# Mutating a nanobody against Prebacteriocin

The target is Prebacteriocin from Lactobacillaceae, possibly a single domain of it: MNKSQTAVFNDIDKAYQDDEIQAIPELRDMLLGYAKQLNNNGNDDVIVAKVRSDISKYAILHQYQVPKALHDLYHDLDHKTYYGNTNVVPFIIN

The starting nanobody binder, numbered sequentially: QVQLVESGGGLVQAGGSLRLSCAASESLSSFNAVGWFRQAPGPEREFVATILIKIGKAYYRNSVKGRFTISRDNAKNTVYLQMNNMKPEDTAVYYCAAEPASDDSSPDSPEYWGQGTQVTVSS

The predicted pose of the binder on its target:
């Protein structure tokens, strides 16, 4: 497992262990599913895109009332460890 | 055909410990994840713990975190659940469950299941 995949696993693990996430089986199971997909075939770019898309869908469906840990995961995966020529600063949702 | 055989269940007093074993009929490397579910009287099996075989990371439901430890012995094709500080609410039939190492995404339930082992915690 390369260092990029390790960073993605660590971000998912942090969200998974959050007490508020654990109390919502849909979110707990969703996060475990990402960890399983990454473990099975390991493409971190595909998993990051899926995670961010799924969190966005969840947020819209719940009128942006999402656990803080899920909000943090969304921003942790905003490729803040990758600074290309076009995006160098992560955003903060208020 | 994959076979999973649980052992190690029994009766224990509250605060006690048990170790469950799940012996697989083939190499653990053929699985993406191997884990434990439990069913008390009631309609649903409850997730307890799982280990991702390739990288060795473990995931737990919150109510058992810190008390239960999942581990593996690749040489024996066996996954273990060490259960410490057991409580009456841990009383259940415990099932070993596994999913294959494949591109197939079946996240809601594992494909392979054991027959279960009874764990009873007396007060």
């Amino acid at each position: 497992m390369n260092k990029s995949q390790t960073a993605v696993f660590n971000d998912i693990d942090k969200a998974y262990q959050d007490d508020e996430i654990q109390a919502i089986p849909e979110l707990r199971d969703m996060l475990l599913g990402y960890a399983k997909q990454l473990n099975n075939n390991g493409n971190d770019d595909v998993i990051v895109a899926k995670v961010r898309s799924d969190i966005s869908k969840y947020a819209i469906l719940h009128q942006y009332q999402v656990p803080k840990a899920l909000h943090d995961l969304y921003h942790d995966l905003d490729h803040k460890t990758y600074y290309g020529n076009t995006n160098v600063v992560p955003f903060i949702i208020n | 055909q994959v076979q999973l055989v649980e052992s190690g269940g029994g009766l224990v007093q509250a605060g006690g410990s048990l170790r469950l074993s799940c012996a697989a009929s083939e190499s653990l490397s053929s699985f993406n994840a191997v884990g434990w579910f439990r069913q008390a009287p009631g309609p649903e099996r409850e997730f307890v713990a799982t280990i991702l075989i390739k990288i060795g990371k473990a995931y737990y439901r919150n109510s058992v975190k810190g008390r239960f430890t999942i581990s593996r012995d690749n040489a024996k094709n066996t996954v273990y659940l060490q259960m410490n500080n057991m409580k009456p609410e841990d009383t259940a039939v415990y099932y070993c469950a596994a999913e294959p190492a494949s591109d197939d995404s079946s996240p809601d339930s594992p494909e392979y299941w054991g027959q279960g082992t009874q764990v009873t915690v007396s007060s």

Every structure and outcome here is a computed prediction, not an experimental measurement.

1. The binder receives N32P and I55Y. In CDR1, N32 hydrogen-bonds to target N39 and the K36 backbone, and rests against N40. In CDR2, I55 lies against target M1 and F9. The predicted hold on the target is far looser, with no reliable pose. Proline lacks both a side-chain amide and a backbone NH, making it a suspect, but this pair cannot separate the two effects.

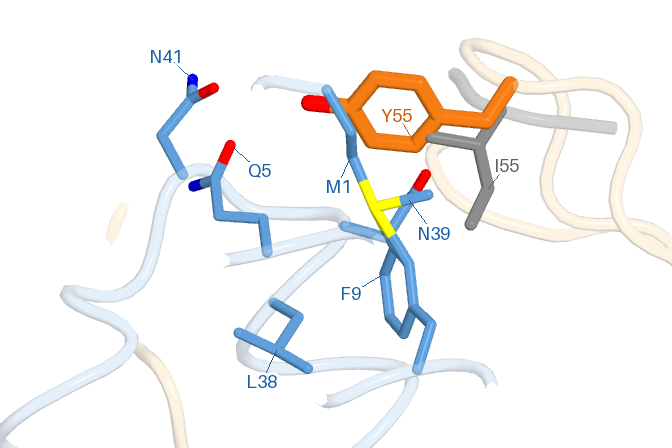
I55Y near target M1, F9 and N39, with the old side chain gray, the new one orange and target residues blue. Throughout, dashed lines are the polar contacts of just the one model drawn; the description keeps to bonds found in a majority of the models.

2. K54G removes a CDR2 side chain that only grazes target N39 and N40. Predicted binding is sharply down, and the binder cannot be placed with confidence. Such light contacts do not explain the loss, though glycine may make the loop too flexible.

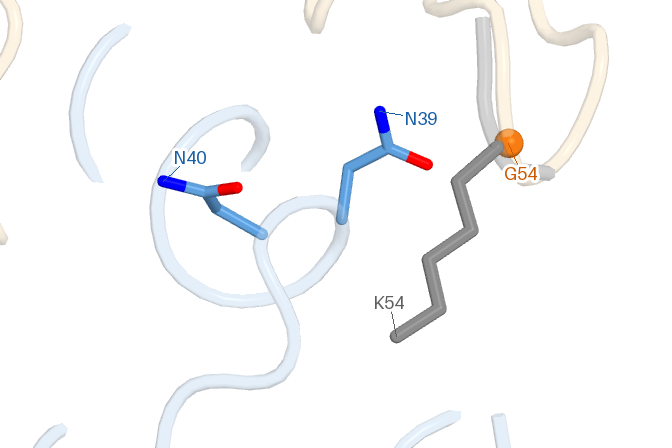
K54G beside target N39 and N40.

3. K54H changes the same lysine, while D104S changes a CDR3 residue that brushes target N40. The expected strength of binding shrinks, and the pose is again uncertain. Histidine may be a poor substitute for the long, charged lysine, but D104S could also contribute.

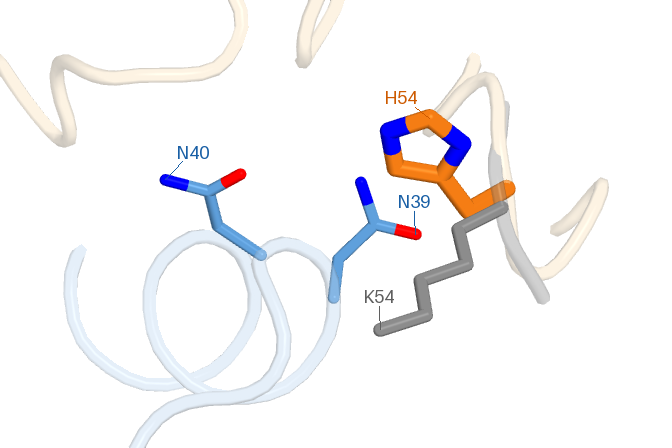
K54H beside target N39 and N40.

4. N32S shortens the asparagine that bonds to target K36 and N39. The model predicts severely impaired binding and gives no dependable pose. Serine is still polar, so polarity alone seems insufficient: the site probably needs the amide's reach and its ability to both donate and accept hydrogen bonds.

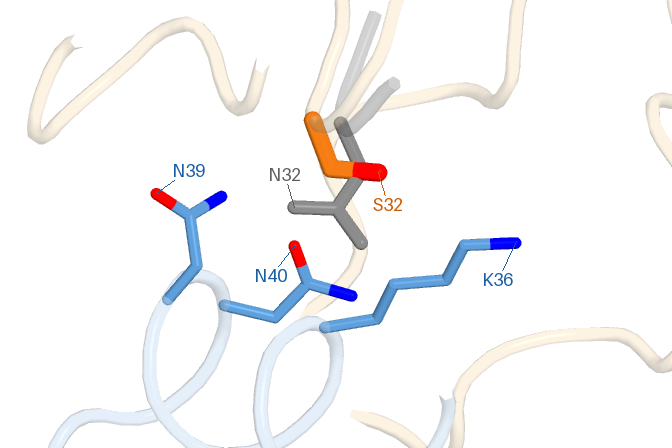
N32S near target K36, N39 and N40.

5. L52I, K54R and S102R come together. L52 nestles against target A35, K36 and N39, K54 skims N39 and N40, and the S102 backbone bonds to N40. The prediction is a large regression from the parent, still the starting design, with no settled pose. Isoleucine's branch near the backbone might fit poorly, but either arginine could be responsible.

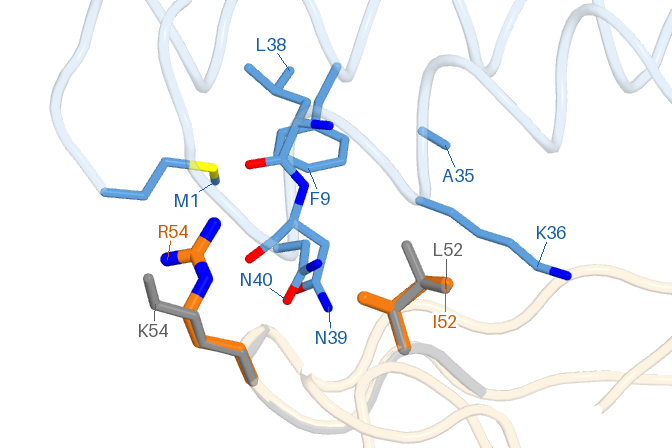
L52I and K54R laid onto the earlier design's pose, near target A35, K36, N39 and N40.

6. P110Y replaces a CDR3 proline with no consistent target contact. The modelled hold is tighter. Y110 lies against target K36 and hydrogen-bonds to it, while the backbone bond from binder Y60 to target Y16 is lost. Tyrosine plausibly suits lysine because its ring can cover the hydrocarbon stem while its hydroxyl offers a polar partner. This variant becomes the parent.

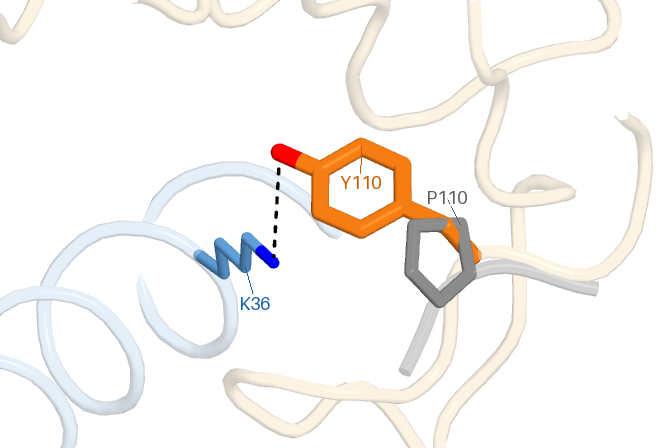
P110Y beside target K36.

7. N32D swaps an amide for a carboxylate where the parent bonds to target N39 and the backbones of K36 and N40. Predicted binding falls steeply, and no trustworthy pose emerges. Aspartate has nearly the same shape, but its side chain cannot donate a hydrogen bond to a backbone carbonyl, which likely matters here.

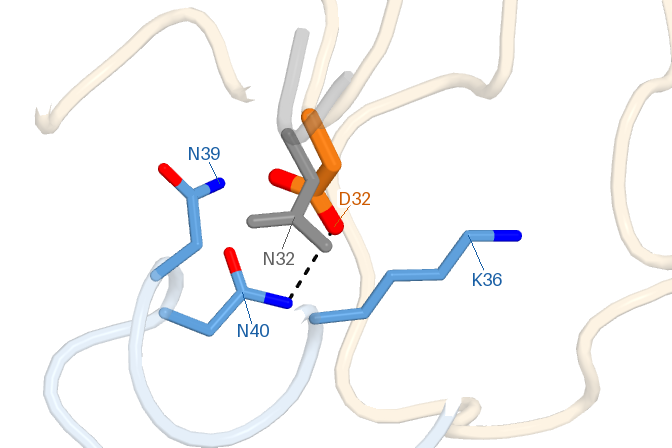
N32D near target K36, N39 and N40.

8. I55Y is paired with S109D. I55 touches target M1 and F9 and bonds to N39 through its backbone, while S109 has no lasting target contact. The expected strength of binding grows. Y55 keeps those contacts and also leans on N39, although binder K54 loses a bond to the N39 backbone. D109 stays unengaged, so the larger ring is the likelier contributor, though it is not tested alone. This also points toward N32P as the problem in step 1. Both mutations join the parent.

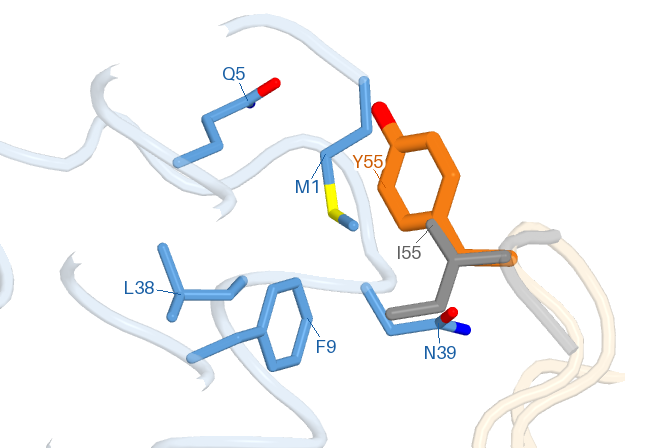
I55Y near target M1, F9 and N39.

9. Y59S removes a CDR2 ring that hydrogen-bonds to target D13 and lies against D13, Y16, L32 and A35. The model predicts greatly impaired binding, without a credible pose. Serine keeps a hydroxyl but is probably too short to reach D13 or cover the hydrophobic surface beside it.

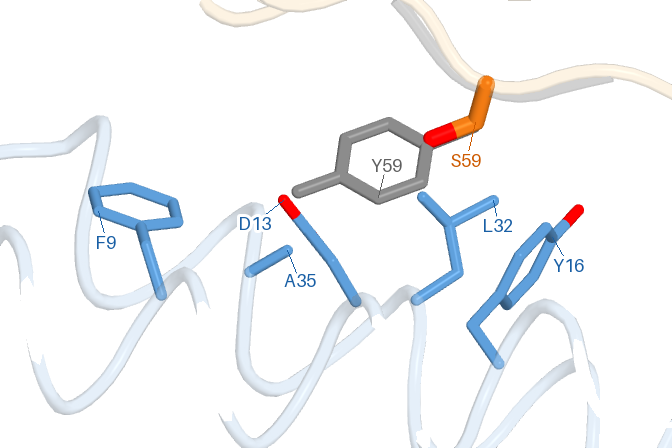
Y59S laid onto the earlier design's pose, near target D13, Y16, L32 and A35.

10. S102V alters a residue whose backbone bonds to target N40. The prediction shows essentially no change from the parent, which is retained. V102 makes the same bond, presumably because a main-chain interaction can survive a modest side-chain swap.

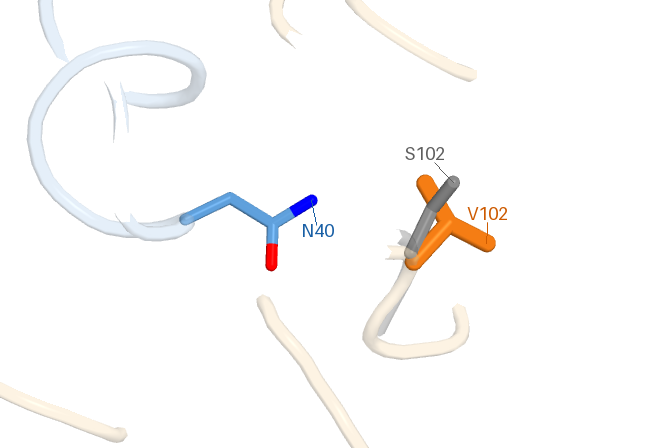
S102V beside target N40.

11. D108S removes a negative charge from CDR3, at a position without steady target contact. The computed hold is neither tighter nor looser. S108 is equally unengaged, suggesting that the charge matters little here, and the parent stays.

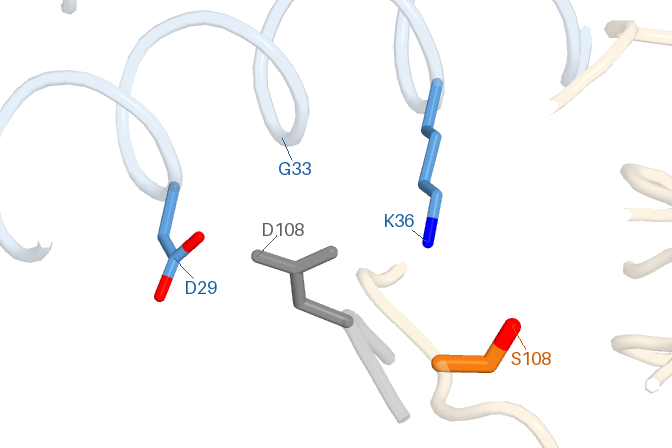
D108S with target D29, G33 and K36.

12. The next step combines A33F, S106T and D109T. Binder A33 lightly touches target K36, S106 brushes K36 and Q37, and D109 has no regular partner. Predicted binding is far down, with the pose unresolved. A bulky phenylalanine next to binder N32 could crowd the interface, but the threonines cannot be cleared of blame.

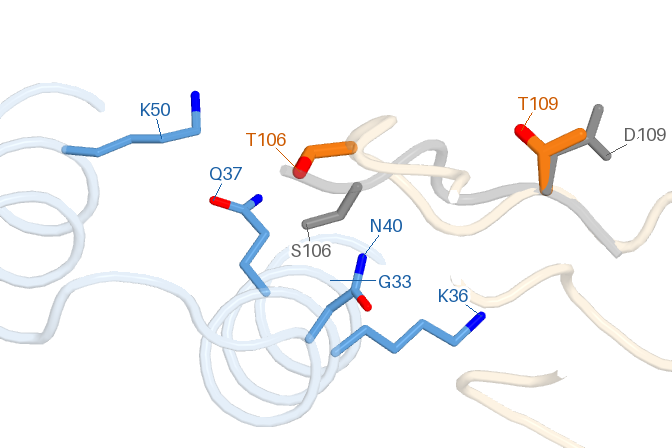
S106T and D109T laid onto the earlier design's pose, near target K36, Q37 and N40.

13. L52F and S102I change the leucine against target A35, K36 and N39 and the serine bonded to N40. The expected strength of binding shrinks drastically, and no convincing pose remains. Since position 102 tolerates the similar valine, suspicion falls on L52F, whose ring may not fit the space leucine fills.

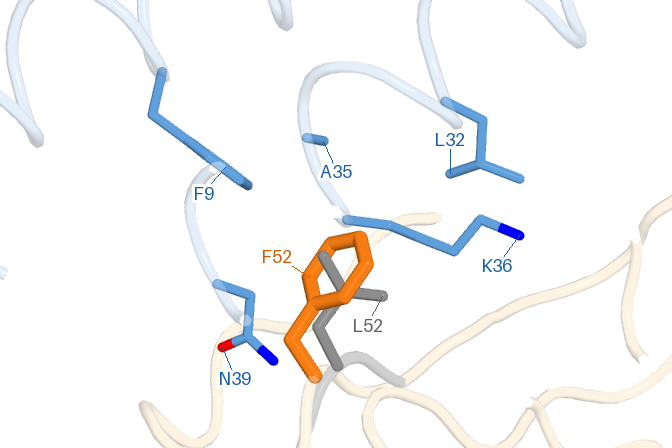
L52F near target A35, K36 and N39.

14. T50I, L52I and S102A are made together. T50 touches target L32, L52 meets A35, K36 and N39, and S102 bonds to N40. The model predicts heavily impaired binding and cannot place the binder reliably. Every variant replacing L52 fares badly, hinting that leucine's shape matters, although each carries other mutations too.

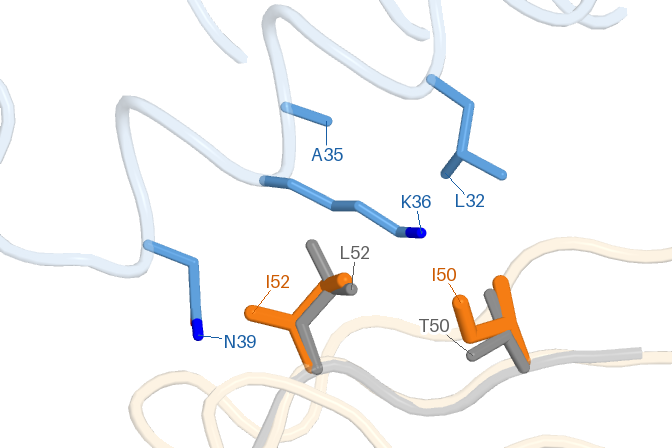
L52I and T50I laid onto the earlier design's pose, near target L32, A35, K36 and N39.

15. N32I puts a hydrophobic side chain in place of the asparagine bonded to target K36 and N39. The prediction is a major regression from the parent. I32 rests against K36 and N40, but the position's hydrogen bonds are gone, and binder N62 gains one to the target Q17 backbone. Nonpolar contact apparently cannot replace the amide's network.

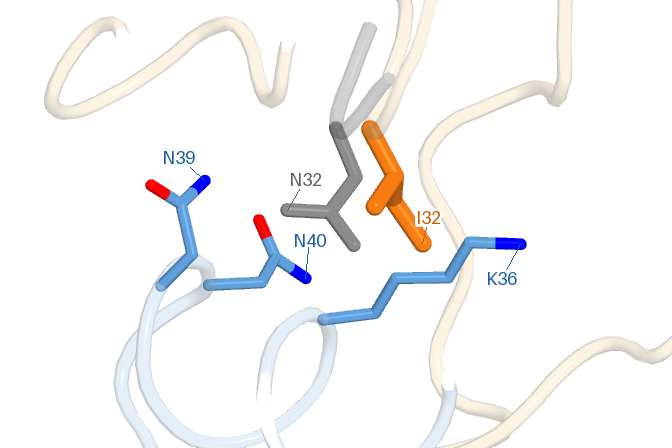
N32I near target K36, N39 and N40.

16. F31L in CDR1 accompanies S105G and D108S in CDR3, and none of the old residues has a stable target contact. The modelled hold is tighter. G105 forms a backbone-to-backbone bond with target N40, binder S102 and S106 gain bonds to N40, and S108 grazes it. L31 remains unengaged. Glycine may let the loop bend around N40, and D108S alone made little difference in step 11, but S105G is not isolated. All three enter the parent.

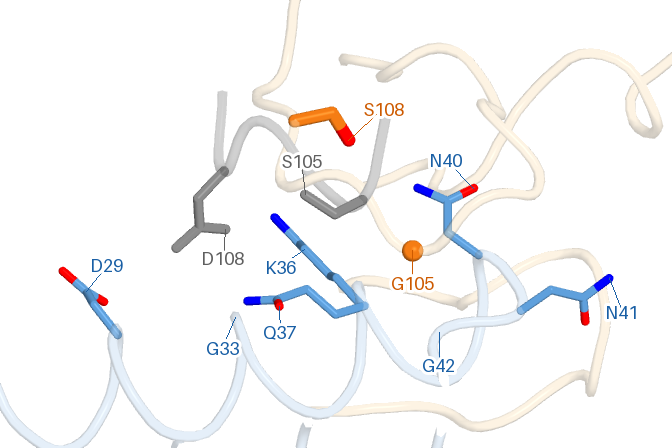
S105G and D108S near target K36, Q37 and N40.

17. N32L exchanges the amide bonded to target K36 and N39 for a hydrocarbon of similar size. Predicted binding is down by a wide margin. L32 of the binder touches target K36 and N40 but forms no hydrogen bonds. Binder S102 and G105 each lose a bond to N40, and F47 leaves target L32, while P107 picks up target G33. The asparagine may therefore also help position the neighboring loop.

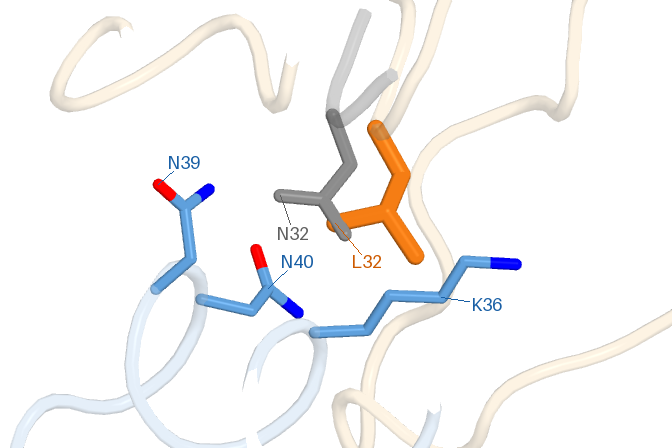
N32L near target K36, N39 and N40.

18. I53V trims a CDR2 residue that skims target N39, and E99L replaces the CDR3 glutamate salt-bridged to K36. The expected strength of binding shrinks greatly. V53 still skims N39 and L99 still touches K36, but the salt bridge disappears. Binder S102 and G105 lose their bonds to target N40, while A101 gains one. Losing the charge pair is the likelier cause, though I53V may contribute.

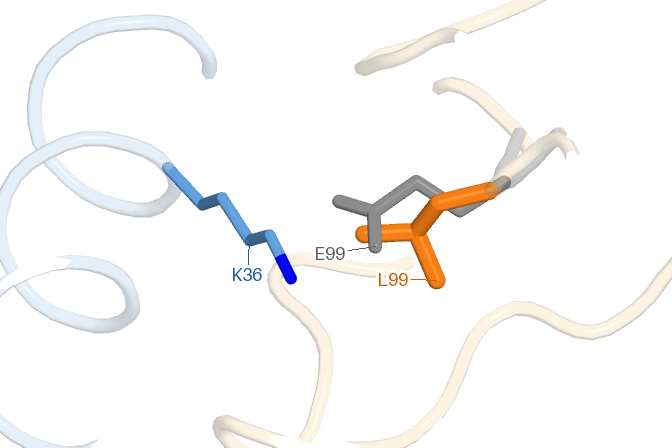
E99L beside target K36.

The best design comes from step 16. It carries F31L, I55Y, S105G, D108S, S109D and Y110 in place of P110, has a confidently modelled interface, and is predicted to bind far better than the start.

Its sequence is: QVQLVESGGGLVQAGGSLRLSCAASESLSSLNAVGWFRQAPGPEREFVATILIKYGKAYYRNSVKGRFTISRDNAKNTVYLQMNNMKPEDTAVYYCAAEPASDDGSPSDYEYWGQGTQVTVSS

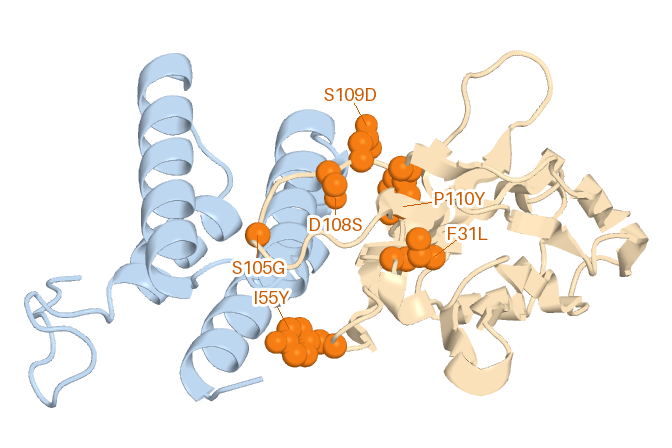
The final complex, with the target pale blue, the binder pale orange and side chains that differ from the start as orange spheres.

The predictions favor a binder that meets target K36, N39 and N40 with well-placed polar groups. Binder position 32 needs asparagine, since neither a smaller, an acidic nor a hydrophobic side chain substitutes. Target K36 appears best served by an acid at binder 99 and tyrosine at 110. Target N40 bonds to the backbone of binder residues 102 to 106, where glycine at 105 may help.

On the neighboring surface, the predictions favor tyrosine at binder 59, spanning target D13, Y16, L32 and A35. Less certainly, they favor leucine at 52 and tyrosine at 55, the latter over target M1 and F9. Binder K57 pairs with target D13 and N62 bonds to D19 and Q22, but neither is tested. Binder K54, which ends up bonded to target N41, is best kept despite its light initial contacts.

Binder positions 102 and 108 tolerate the modest swaps tried alone. The changes to avoid are trading hydrogen bonds or the salt bridge for hydrophobic contact, shrinking Y59, putting glycine at 54 and, more tentatively, adding bulk at 33 or 52.